Side-chain replacements in an antibody Fv against a bacterial cobaltochelatase

This site on a bacterial cobaltochelatase sets acidic, basic and nonpolar side chains close together across helices and loops. A binder must cover the nonpolar groups while leaving the charged ones either a partner or access to water. The binder here is an antibody Fv, examined as a series of mutants. All structures and outcomes are computed predictions, with no affinity measurements behind them.

Target sequence: MPFTIISPTPGPTTKELILELILTHPEGITVKSLSDRLNRPVSMINYCLKDLKNSNFIQAKLNPDHKQLIYYPVSSFTGIQYHSSIPLGK

Starting Fv: VH: QVQLVQSGAEVKKPGASVKVSCKASGYTFTRQDINWMRQAPGQGLEWMGWITPEDGRTKYADKFQGRVTFTLDTSISTAYMELSRLRSDDTAVYYCARGSTETPLSFGYWGQGTLVTVSS VL: DVVMTQSPLSLPVTLGQPASISCRSSQSFNDYLSKLLLHWYLQKPGQSPQLLIYKASNRASGVPDRFSGSGSGTDFTLKISRVEAEDVGVYYCMQYINGRATFGQGTKLEIK

Predicted structure:
């Protein structure tokens, strides 16, 4: 009798899908877009984004009117050379 | 069932424009980007760019910048690719594609292709 | 600009024998990211391309287990353990990064 077949539903986690969507949109993506595309509540999206940011996979900038955060991949994560890229320490 | 159904084959003269349609069904159209590829006879696949139906933002491969335009009609879940100032080397099969169920990083669903022939 | 280089470009194989296709990216990434971004497609004669392997090593739905992918960094390999007649077609690797997709030149697999 196999006791090792108590695995979760197959498929990518919400955190994995968020990272992949961010990687396809280097010009930035918002929490609203992520929530709509994934059909997931904003609270779950924000939790995953916090974890991804703390793991240094992504970064955030405020839009020009400071009403929402826009998320980008970190340049060191992609391996692509950028000029004075996004200031991570700010 | 996810489906992408493209418009029929076209024959064009050099200097003309062509507009290929891609009608999506079986999913929420605004949740997935549409990517466009082409393939000249006997040649490999070439990425042309994408459009996001959510807000109409586009990205074009450098080679096509200035000649290609992607548009949408969200009321009928349809994406369009228009290529202008056609040359004989634009003769190709044009494909639309959508991200796979497993990852948006790969193209899991493809249209059947649209042959565009450019001849004098 | 990312360039994806496949080798060989033409691959005649005897039925039942193994086949191996190489793909090299001009862009270096860490092991995790390099695998995440690398996918394989098969285009059978007269058909649209179909996803074969995603994220370097995961078979897409319906793909037989005789297909496997491996590699990291800049070098990736697609293997077919025993070639069947239905495997004839053109194989493409693709890398999707910075919102841009880049295909390799393609490898045409034929039965000799």
């Amino acid at each position: 009798m196999p006791f090792t077949i108590i695995s979760p539903t197959p498929g990518p986690t919400t955190k994995e899908l968020i990272l992949e969507l961010i990687l396809t949109h280097p010009e930035g993506i918002t929490v609203k877009s992520l929530s709509d595309r994934l059909n997931r509540p904003v609270s779950m999206i924000n939790y995953c984004l916090k974890d991804l940011k703390n793991s240094n996979f992504i970064q955030a900038k405020l839009n020009p009117d400071h009403k929402q955060l826009i998320y980008y991949p970190v340049s060191s994560f992609t391996g692509i050379q950028y000029h004075s890229s996004i200031p991570l320490g700010k | 069932q996810v489906q992408l159904v493209q418009s029929g084959a076209e024959v064009k003269k050099p200097g003309a424009s062509v507009k290929v349609s891609c009608k999506a069904s079986g999913y929420t159209f605004t949740r997935q980007d549409i990517n466009w590829m082409r393939q000249a006879p006997g040649q490999g696949l070439e990425w042309m760019g994408w459009i996001t139906p959510e807000d109409g933002r586009t990205k074009y491969a450098d080679k096509f910048q200035g000649r290609v335009t992607f548009t949408l009609d969200t009321s009928i879940s349809t994406a369009y690719m228009e290529l202008s100032r056609l040359r004989s080397d634009d003769t190709a099969v044009y494909y639309c594609a959508r991200g796979s169920t497993e990852t948006p990083l790969s193209f899991g669903y493809w249209g059947q292709g649209t042959l565009v022939t450019v001849s004098s | 600009d990312v360039v994806m280089t496949q080798s060989p470009l033409s691959l005649p194989v005897t039925l039942g024998q193994p086949a191996s296709i190489s793909c090299r990216s001009s862009q270096s990434f860490n092991d995790y990211l390099s695998k995440l971004l690398l996918h394989w497609y098969l285009q059978k004669p007269g058909q649209s391309p179909q996803l074969l392997i995603y994220k370097a090593s995961n078979r897409a739905s319906g793909v037989p287990d005789r297909f496997s992918g491996s590699g990291s960094g800049t070098d990736f390999t697609l293997k077919i353990s025993r070639v069947e007649a239905e495997d004839v077609g053109v194989y493409y690797c693709m890398q999707y990064i910075n919102g841009r997709a880049t295909f390799g030149q393609g490898t045409k697999l034929e039965i000799k």

Numbering is sequential along each chain and follows no antibody scheme. Binder residues carry VH or VL, and unprefixed residues belong to the target. Each mutant is made from and compared with the template, the best design up to that point.

Mutant 1. VH D33Q replaces a CDR-H1 aspartate that hydrogen-bonds to His25 and forms a salt bridge with Arg37, while VL G99R replaces a CDR-L3 glycine that grazes Leu23, Thr24 and Pro26. The modelled interface deteriorates sharply, and no reliable pose emerges. Glutamine cannot supply the negative charge and arginine may not fit in place of glycine, so either could be responsible.

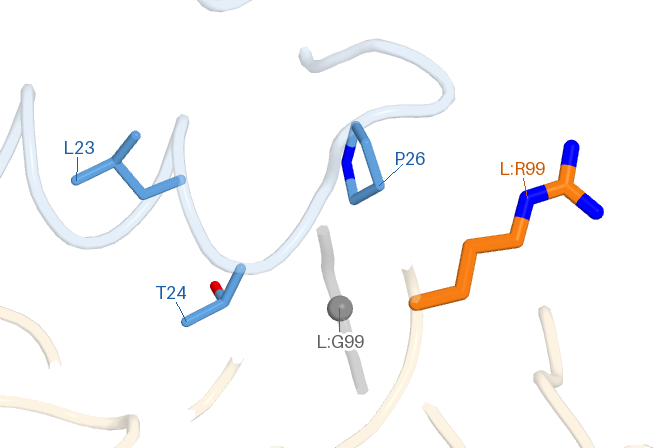
VL G99R overlaid on the template's pose near Leu23, Thr24 and Pro26, with the old side chain gray, the new one orange and target residues blue. Dashes in these pictures mark polar contacts in a single prediction; a bond that most other predictions lack is treated as absent in the text.

Mutant 2. VH R31L removes a CDR-H1 arginine that hydrogen-bonds to the Asp36 backbone and lies against Arg37 and Asn39. VL Y96F takes the hydroxyl from a CDR-L3 ring resting on Thr24. The modelled interface improves, and this mutant becomes the template. The leucine contacts Asp36, the phenylalanine stays on Thr24, and VH Arg57 gains a hydrogen bond to the Gly28 backbone. The hydroxyl appears dispensable, although neither replacement can be credited alone.

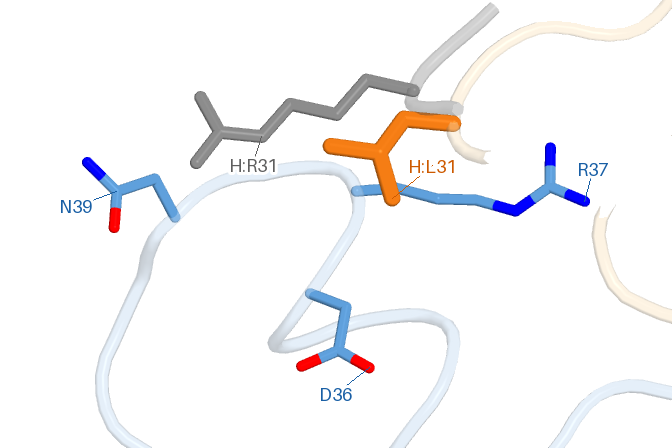
VH R31L beside Asp36, Arg37 and Asn39.

Mutant 3. VH L31F enlarges the side chain lying against Asp36, and VL D31M replaces a CDR-L1 aspartate with no stable target contact. The result is a large deterioration of the modelled interface. The Fv cannot be placed with confidence, so crowding by the rigid ring is only a possible explanation.

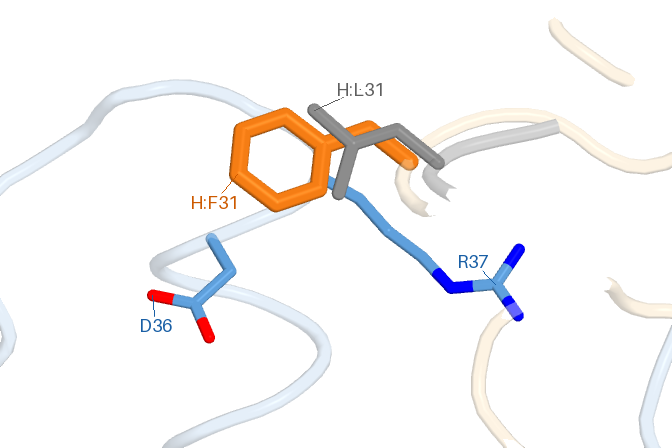
VH L31F beside Asp36 and Arg37.

Mutant 4. In CDR-L1, VL Q27I changes a glutamine that brushes Phe77 and Gln81, and VL L36W changes a leucine seated against Glu16 and Glu20. The modelled interface deteriorates severely, leaving no dependable pose. The indole may be too bulky for this helix face, but its effect is not isolated.

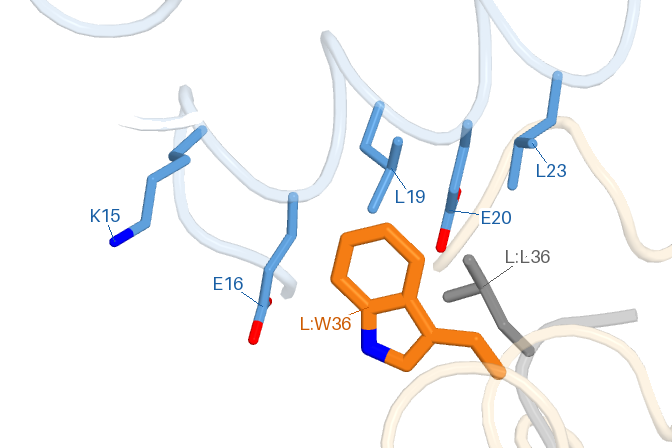
VL L36W with Glu16, Leu19, Glu20 and Leu23.

Mutant 5. VH E54D shortens a CDR-H2 glutamate that hydrogen-bonds to Ser33 and pairs with Arg37, close to the like charge of Asp36. VL D31M accompanies it at a position without steady contact. The modelled interface deteriorates. The aspartate retains both polar interactions and the methionine finds no partner, but the pose shifts and VH Leu31 now meets Arg37. Keeping those bonds with a shorter side chain may draw the Fv into a poorer position.

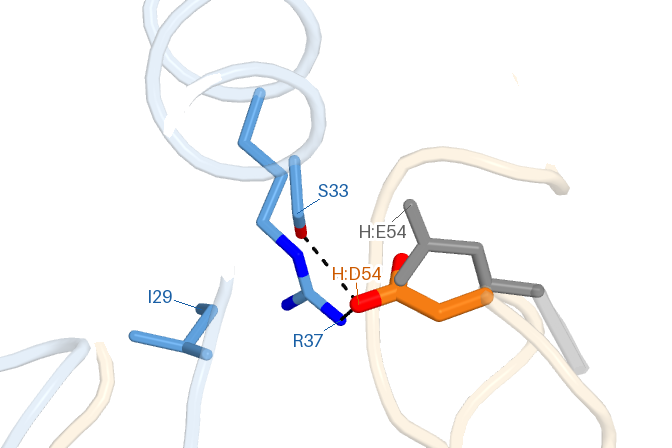
VH E54D with Ile29, Ser33 and Arg37.

Mutant 6. VH R57V removes a CDR-H2 arginine that bonds to the Gly28 backbone and sits near the positive charge of Arg37. VL G99R replaces a glycine whose backbone, in this template, hydrogen-bonds to that of Leu23. The modelled interface deteriorates greatly, and the pose is uncertain. Both mutants containing VL G99R behave this way, which suggests that the close backbone approach leaves little room for arginine.

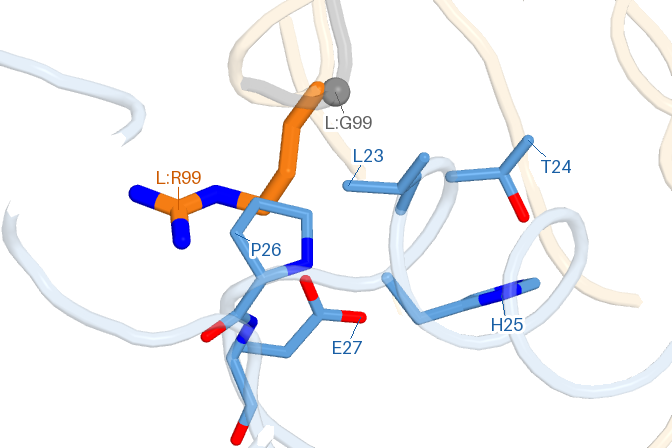
VL G99R overlaid on the template's pose, alongside the target segment from Leu23 to Glu27.

Mutant 7. VL Y32F alters a CDR-L1 tyrosine that hydrogen-bonds to Glu16 and contacts Phe57, while VL I97V trims a CDR-L3 residue with no consistent partner. The modelled interface is essentially unchanged, and the template is retained. The phenylalanine lies against Leu19 and Phe57, and the valine just reaches Phe77. Nonpolar contact may compensate for the missing hydrogen bond.

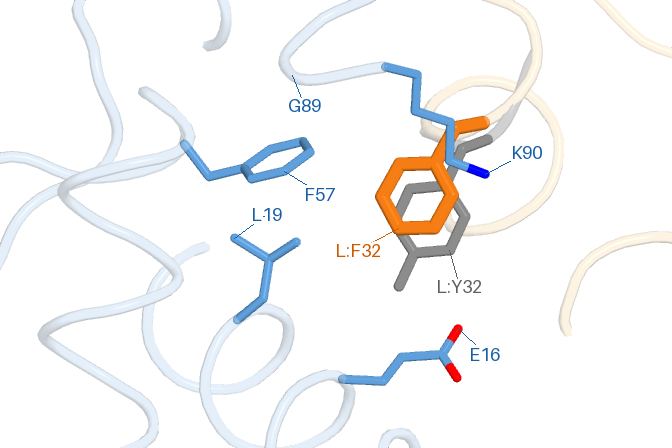
VL Y32F with Glu16, Leu19 and Phe57.

Mutant 8. VH L31Y replaces the leucine on Asp36, and VH T52S removes a methyl group from a CDR-H2 threonine that hydrogen-bonds to Arg37. With this pair the modelled interface deteriorates. The tyrosine contacts both Asp36 and Arg37 and the serine keeps the hydrogen bond, so the contacts do not explain the loss.

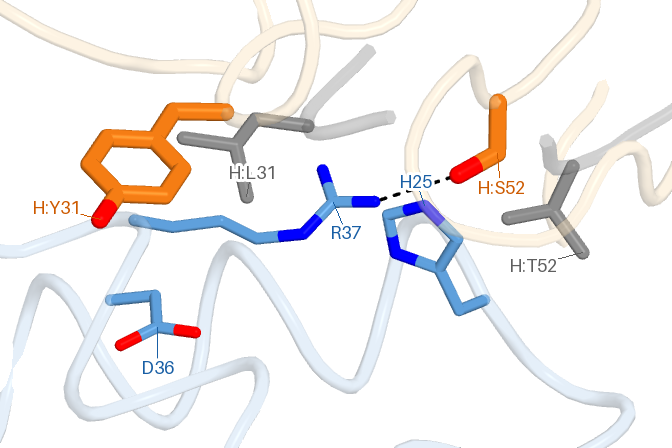
VH L31Y and VH T52S with His25, Asp36 and Arg37.

Mutant 9. VH T52I and VH R57A replace the CDR-H2 residues that hydrogen-bond to Arg37 and the Gly28 backbone, respectively. A steep deterioration of the modelled interface follows. The isoleucine rests against His25, the alanine makes no lasting contact, and VL Asn98 exchanges Thr78 for Ile80. Nonpolar side chains cannot supply the lost hydrogen bonds, which probably accounts for the result.

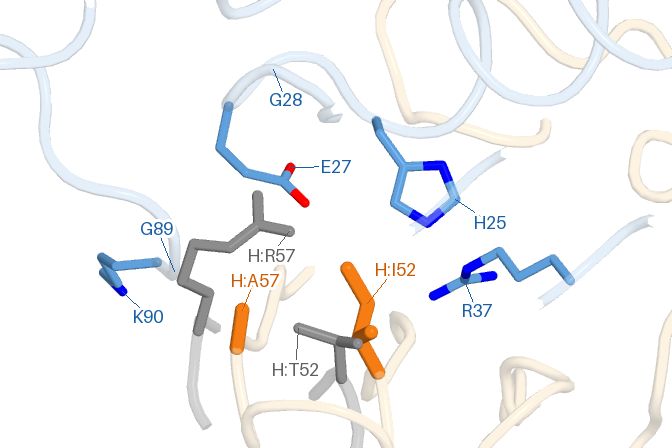
VH R57A and VH T52I with His25, Glu27, Gly28 and Arg37.

Mutant 10. VH L31R restores arginine in place of the leucine on Asp36. VH E54Y replaces the glutamate that bonds to Ser33 and Arg37 while lying near Asp36. The modelled interface improves, and both replacements enter the template. The arginine recovers its starting contacts, while the tyrosine lies across Ser33, Asp36 and Arg37 and hydrogen-bonds to Asp36. Exchanging charge repulsion for a hydrogen bond and ring packing plausibly outweighs the loss of the salt bridge to Arg37 and of one between VL Lys55 and Glu16, although the arginine may also contribute.

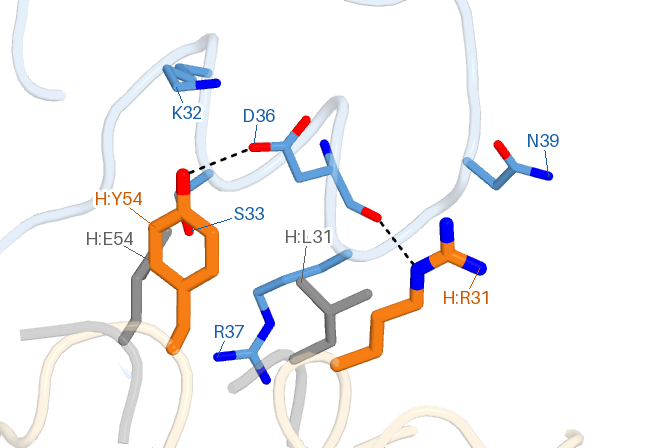
VH E54Y and VH L31R with Ser33, Asp36, Arg37 and Asn39.

Mutant 11. VH Q32Y replaces a CDR-H1 glutamine without a steady target contact, and VL F96N replaces the ring on Thr24. Together they improve the modelled interface and are carried forward. The tyrosine only skims Arg37, as the asparagine does Thr24. Elsewhere, the VH Arg31 backbone gains a hydrogen bond to Arg37, VH Thr52 meets His25, and VL Asn30 bonds to the Phe77 backbone. The benefit may therefore be indirect, arising from how the loops settle.

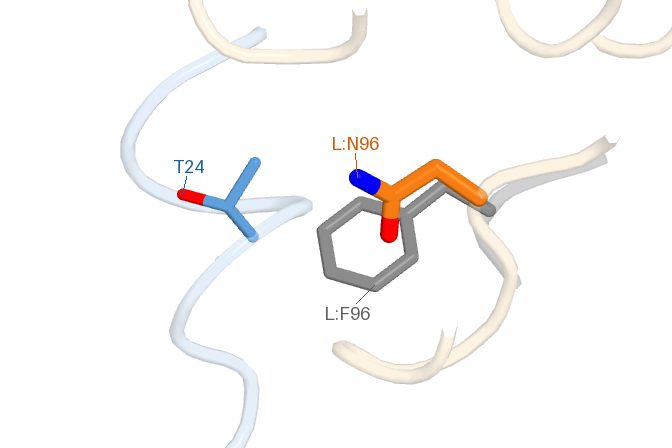
VL F96N beside Thr24.

Mutant 12. In CDR-H3, VH E102V replaces a glutamate in marginal contact with Pro12, Leu17 and Glu20, and VH L105R replaces a leucine packed against Glu20 and Thr24. The modelled interface deteriorates sharply. The valine contacts Pro12 and the arginine hydrogen-bonds to Thr24 and His25, but the pose moves. The VH Arg31 backbone loses its bond to Arg37, VH Thr52 leaves His25, and VL Asn98 leaves Pro26. Accommodating a long, charged side chain here may cost more than its new bonds return.

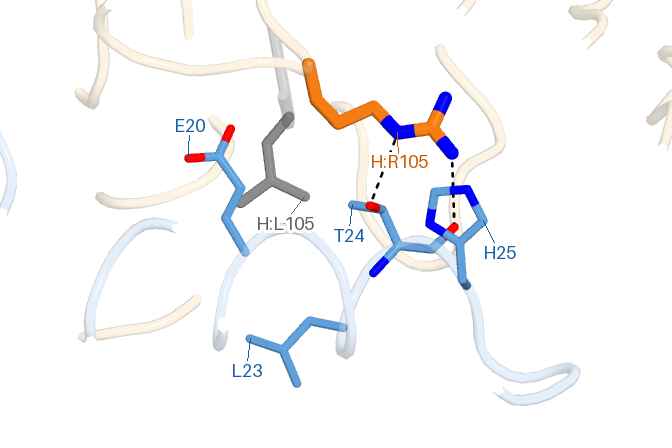
VH L105R with Glu20, Leu23, Thr24 and His25.

Mutant 13. VH R31Y replaces the arginine that engages Asp36, Arg37 and Asn39, and VL L36F replaces the leucine on Glu20. The deterioration of the modelled interface is large. The tyrosine keeps the backbone bond to Arg37 but lacks the Asp36 hydrogen bond and the Asn39 contact. The phenylalanine touches Glu16 and Glu20, and VH Thr52 loses His25. Aromatic rings at each position also accompany earlier losses, so either may fit poorly.

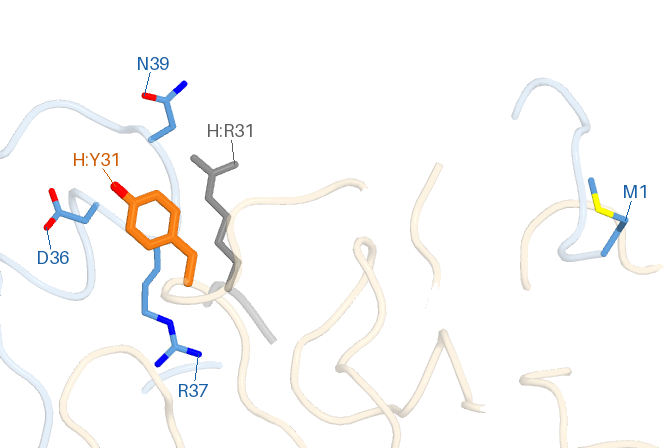
VH R31Y with Asp36, Arg37 and Asn39.

Mutant 14. VH T30Y replaces a CDR-H1 threonine that grazes Arg37, and VH E102Y replaces the glutamate at the edge of Pro12, Leu17 and Glu20. The modelled interface holds about level, so the template stands. VH Tyr30 rests on Asp36, while VH Tyr102 remains as loosely engaged as the glutamate. Both positions seem peripheral enough to tolerate a ring.

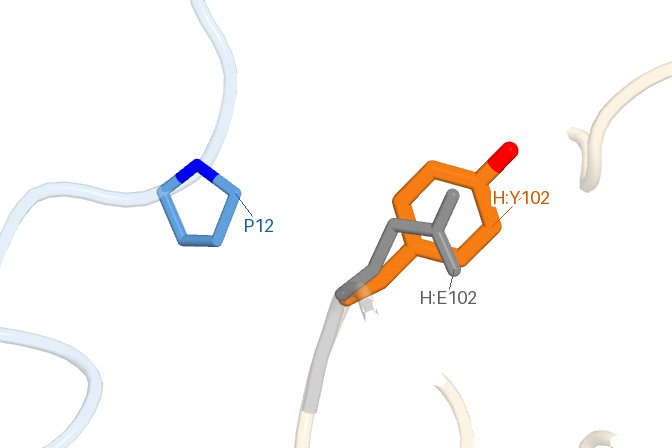
VH E102Y near Pro12.

Mutant 15. VH T30Y, at the threonine bordering Arg37, is now paired with VH T103H, which replaces a CDR-H3 threonine hydrogen-bonded to Glu20. Here the modelled interface deteriorates. The tyrosine again contacts Asp36, but the histidine scarcely reaches Glu20. Because VH T30Y is tolerated in mutant 14, the lost hydrogen bond is the likelier cause, and new packing by neighbouring residues against Pro12 and Leu17 does not make up for it.

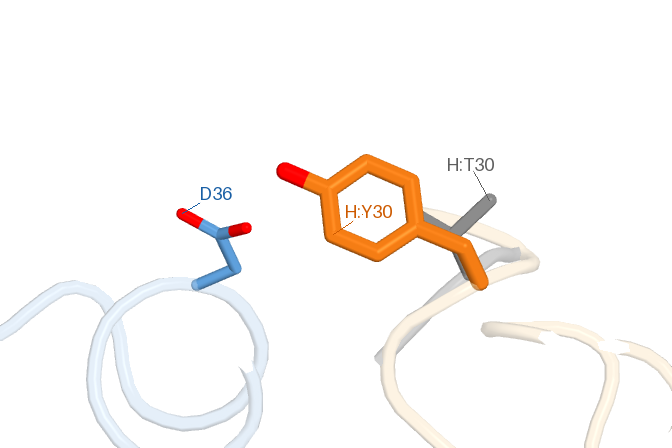
VH T30Y beside Asp36.

Mutant 16. VH T101D puts a charge at a CDR-H3 position that lightly touches Pro12 and Leu17, and VL F29L replaces a CDR-L1 ring resting on Ile80. The modelled interface deteriorates. Neither new residue holds a target contact, and the pose shifts, bringing VL Asp31 near the like charge of Glu20 and breaking the salt bridge between VH Arg57 and Glu27. Lost packing against Ile80 and a carboxylate beside nonpolar residues are both plausible causes.

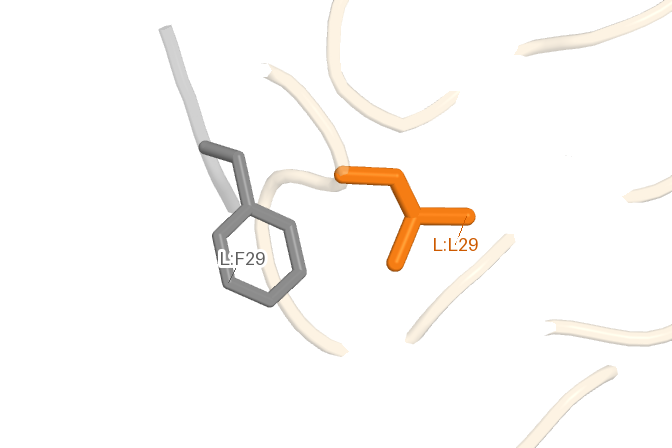
VL F29L with the template overlaid on the mutant's pose and no target residue near enough to be drawn.

Mutant 17. VL N30F replaces the CDR-L1 asparagine bonded to the Phe77 backbone, and VL K55S removes the CDR-L2 lysine that pairs with Glu20. The modelled interface deteriorates heavily. The phenylalanine contacts Phe77 and Tyr82, while the serine has no stable partner. In the altered pose, VL Tyr32 leaves Phe77 and VL Leu33 leaves Leu23 and Thr78. The original polar interactions may help hold this packing in register.

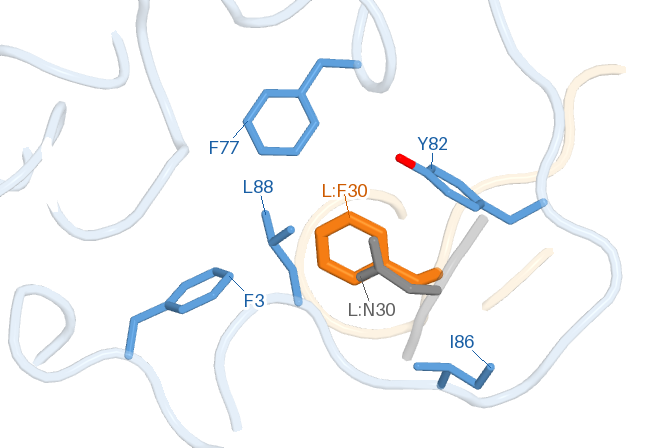
VL N30F with Phe3, Phe77, Tyr82, Ile86 and Leu88.

Mutant 18. VH Y32E replaces the tyrosine that skims Arg37, and VL Q27L replaces a glutamine with no steady contact in this template. The modelled interface again deteriorates. The glutamate only brushes Arg37, without a salt bridge, and the leucine remains unengaged. VL Asn30 loses its bond to Phe77 and VL Asn98 its contact with Ile80, suggesting an indirect effect on loop placement.

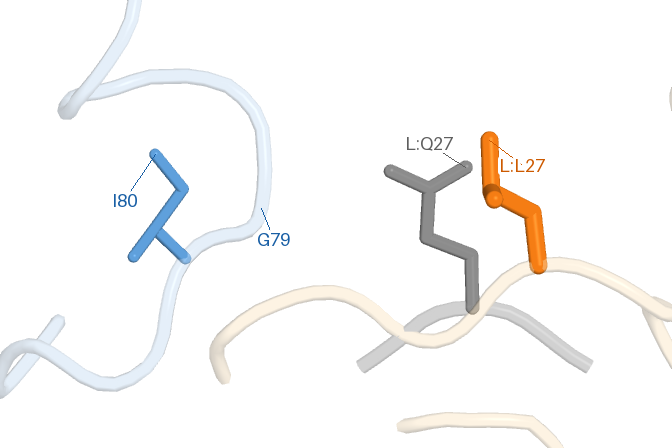
VL Q27L near Gly79 and Ile80.

Mutant 11 ranks highest in the series. It differs from the starting Fv by VH Q32Y, VH E54Y and VL Y96N, and its modelled interface is greatly improved and confidently predicted.

Final Fv: VH: QVQLVQSGAEVKKPGASVKVSCKASGYTFTRYDINWMRQAPGQGLEWMGWITPYDGRTKYADKFQGRVTFTLDTSISTAYMELSRLRSDDTAVYYCARGSTETPLSFGYWGQGTLVTVSS VL: DVVMTQSPLSLPVTLGQPASISCRSSQSFNDYLSKLLLHWYLQKPGQSPQLLIYKASNRASGVPDRFSGSGSGTDFTLKISRVEAEDVGVYYCMQNINGRATFGQGTKLEIK

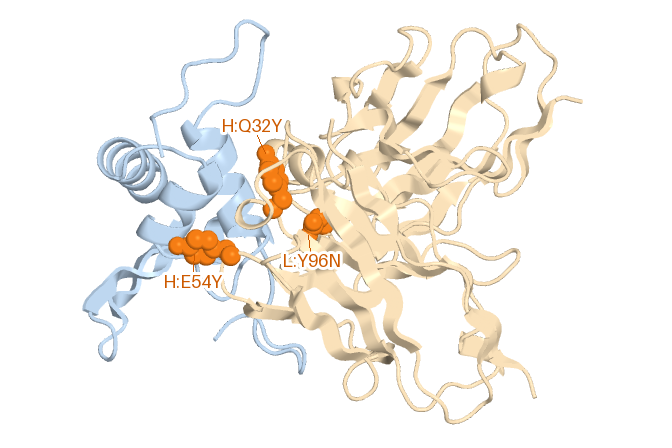
The final complex, with the target pale blue, the Fv pale orange and side chains that differ from the start as orange spheres.

Around Asp36 and Arg37, the predictions favor a closely matched polar network. VH Asp33 supplies a carboxylate for Arg37 and His25, VH Thr52 a hydroxyl for Arg37, and VH Arg31 a donor for the Asp36 backbone. At VH position 54, a neutral, hydrogen-bonding ring appears preferable to an acid. Nearby, VH Trp50 covers His25 and VH Arg57 engages Glu27 and Gly28.

At Glu20, the predictions favor the small hydroxyl side chain of VH Thr103 and the positive charge of VL Lys55, surrounded by aliphatic VH Pro104, VH Leu105 and VL Leu36. The patch around Phe77 and Ile80 takes nonpolar contact from VL Phe29, VL Tyr32 and VL Leu33, with a hydrogen bond from VL Asn30.

The replacements to avoid are aromatic rings at VH position 31 or VL position 36, arginine in place of VL Gly99 or VH Leu105, and those that strip the polar groups from VH Thr52 and VH Arg57 or take away the partners of Glu20. Because every mutant carries two replacements, these preferences for individual positions remain inferences.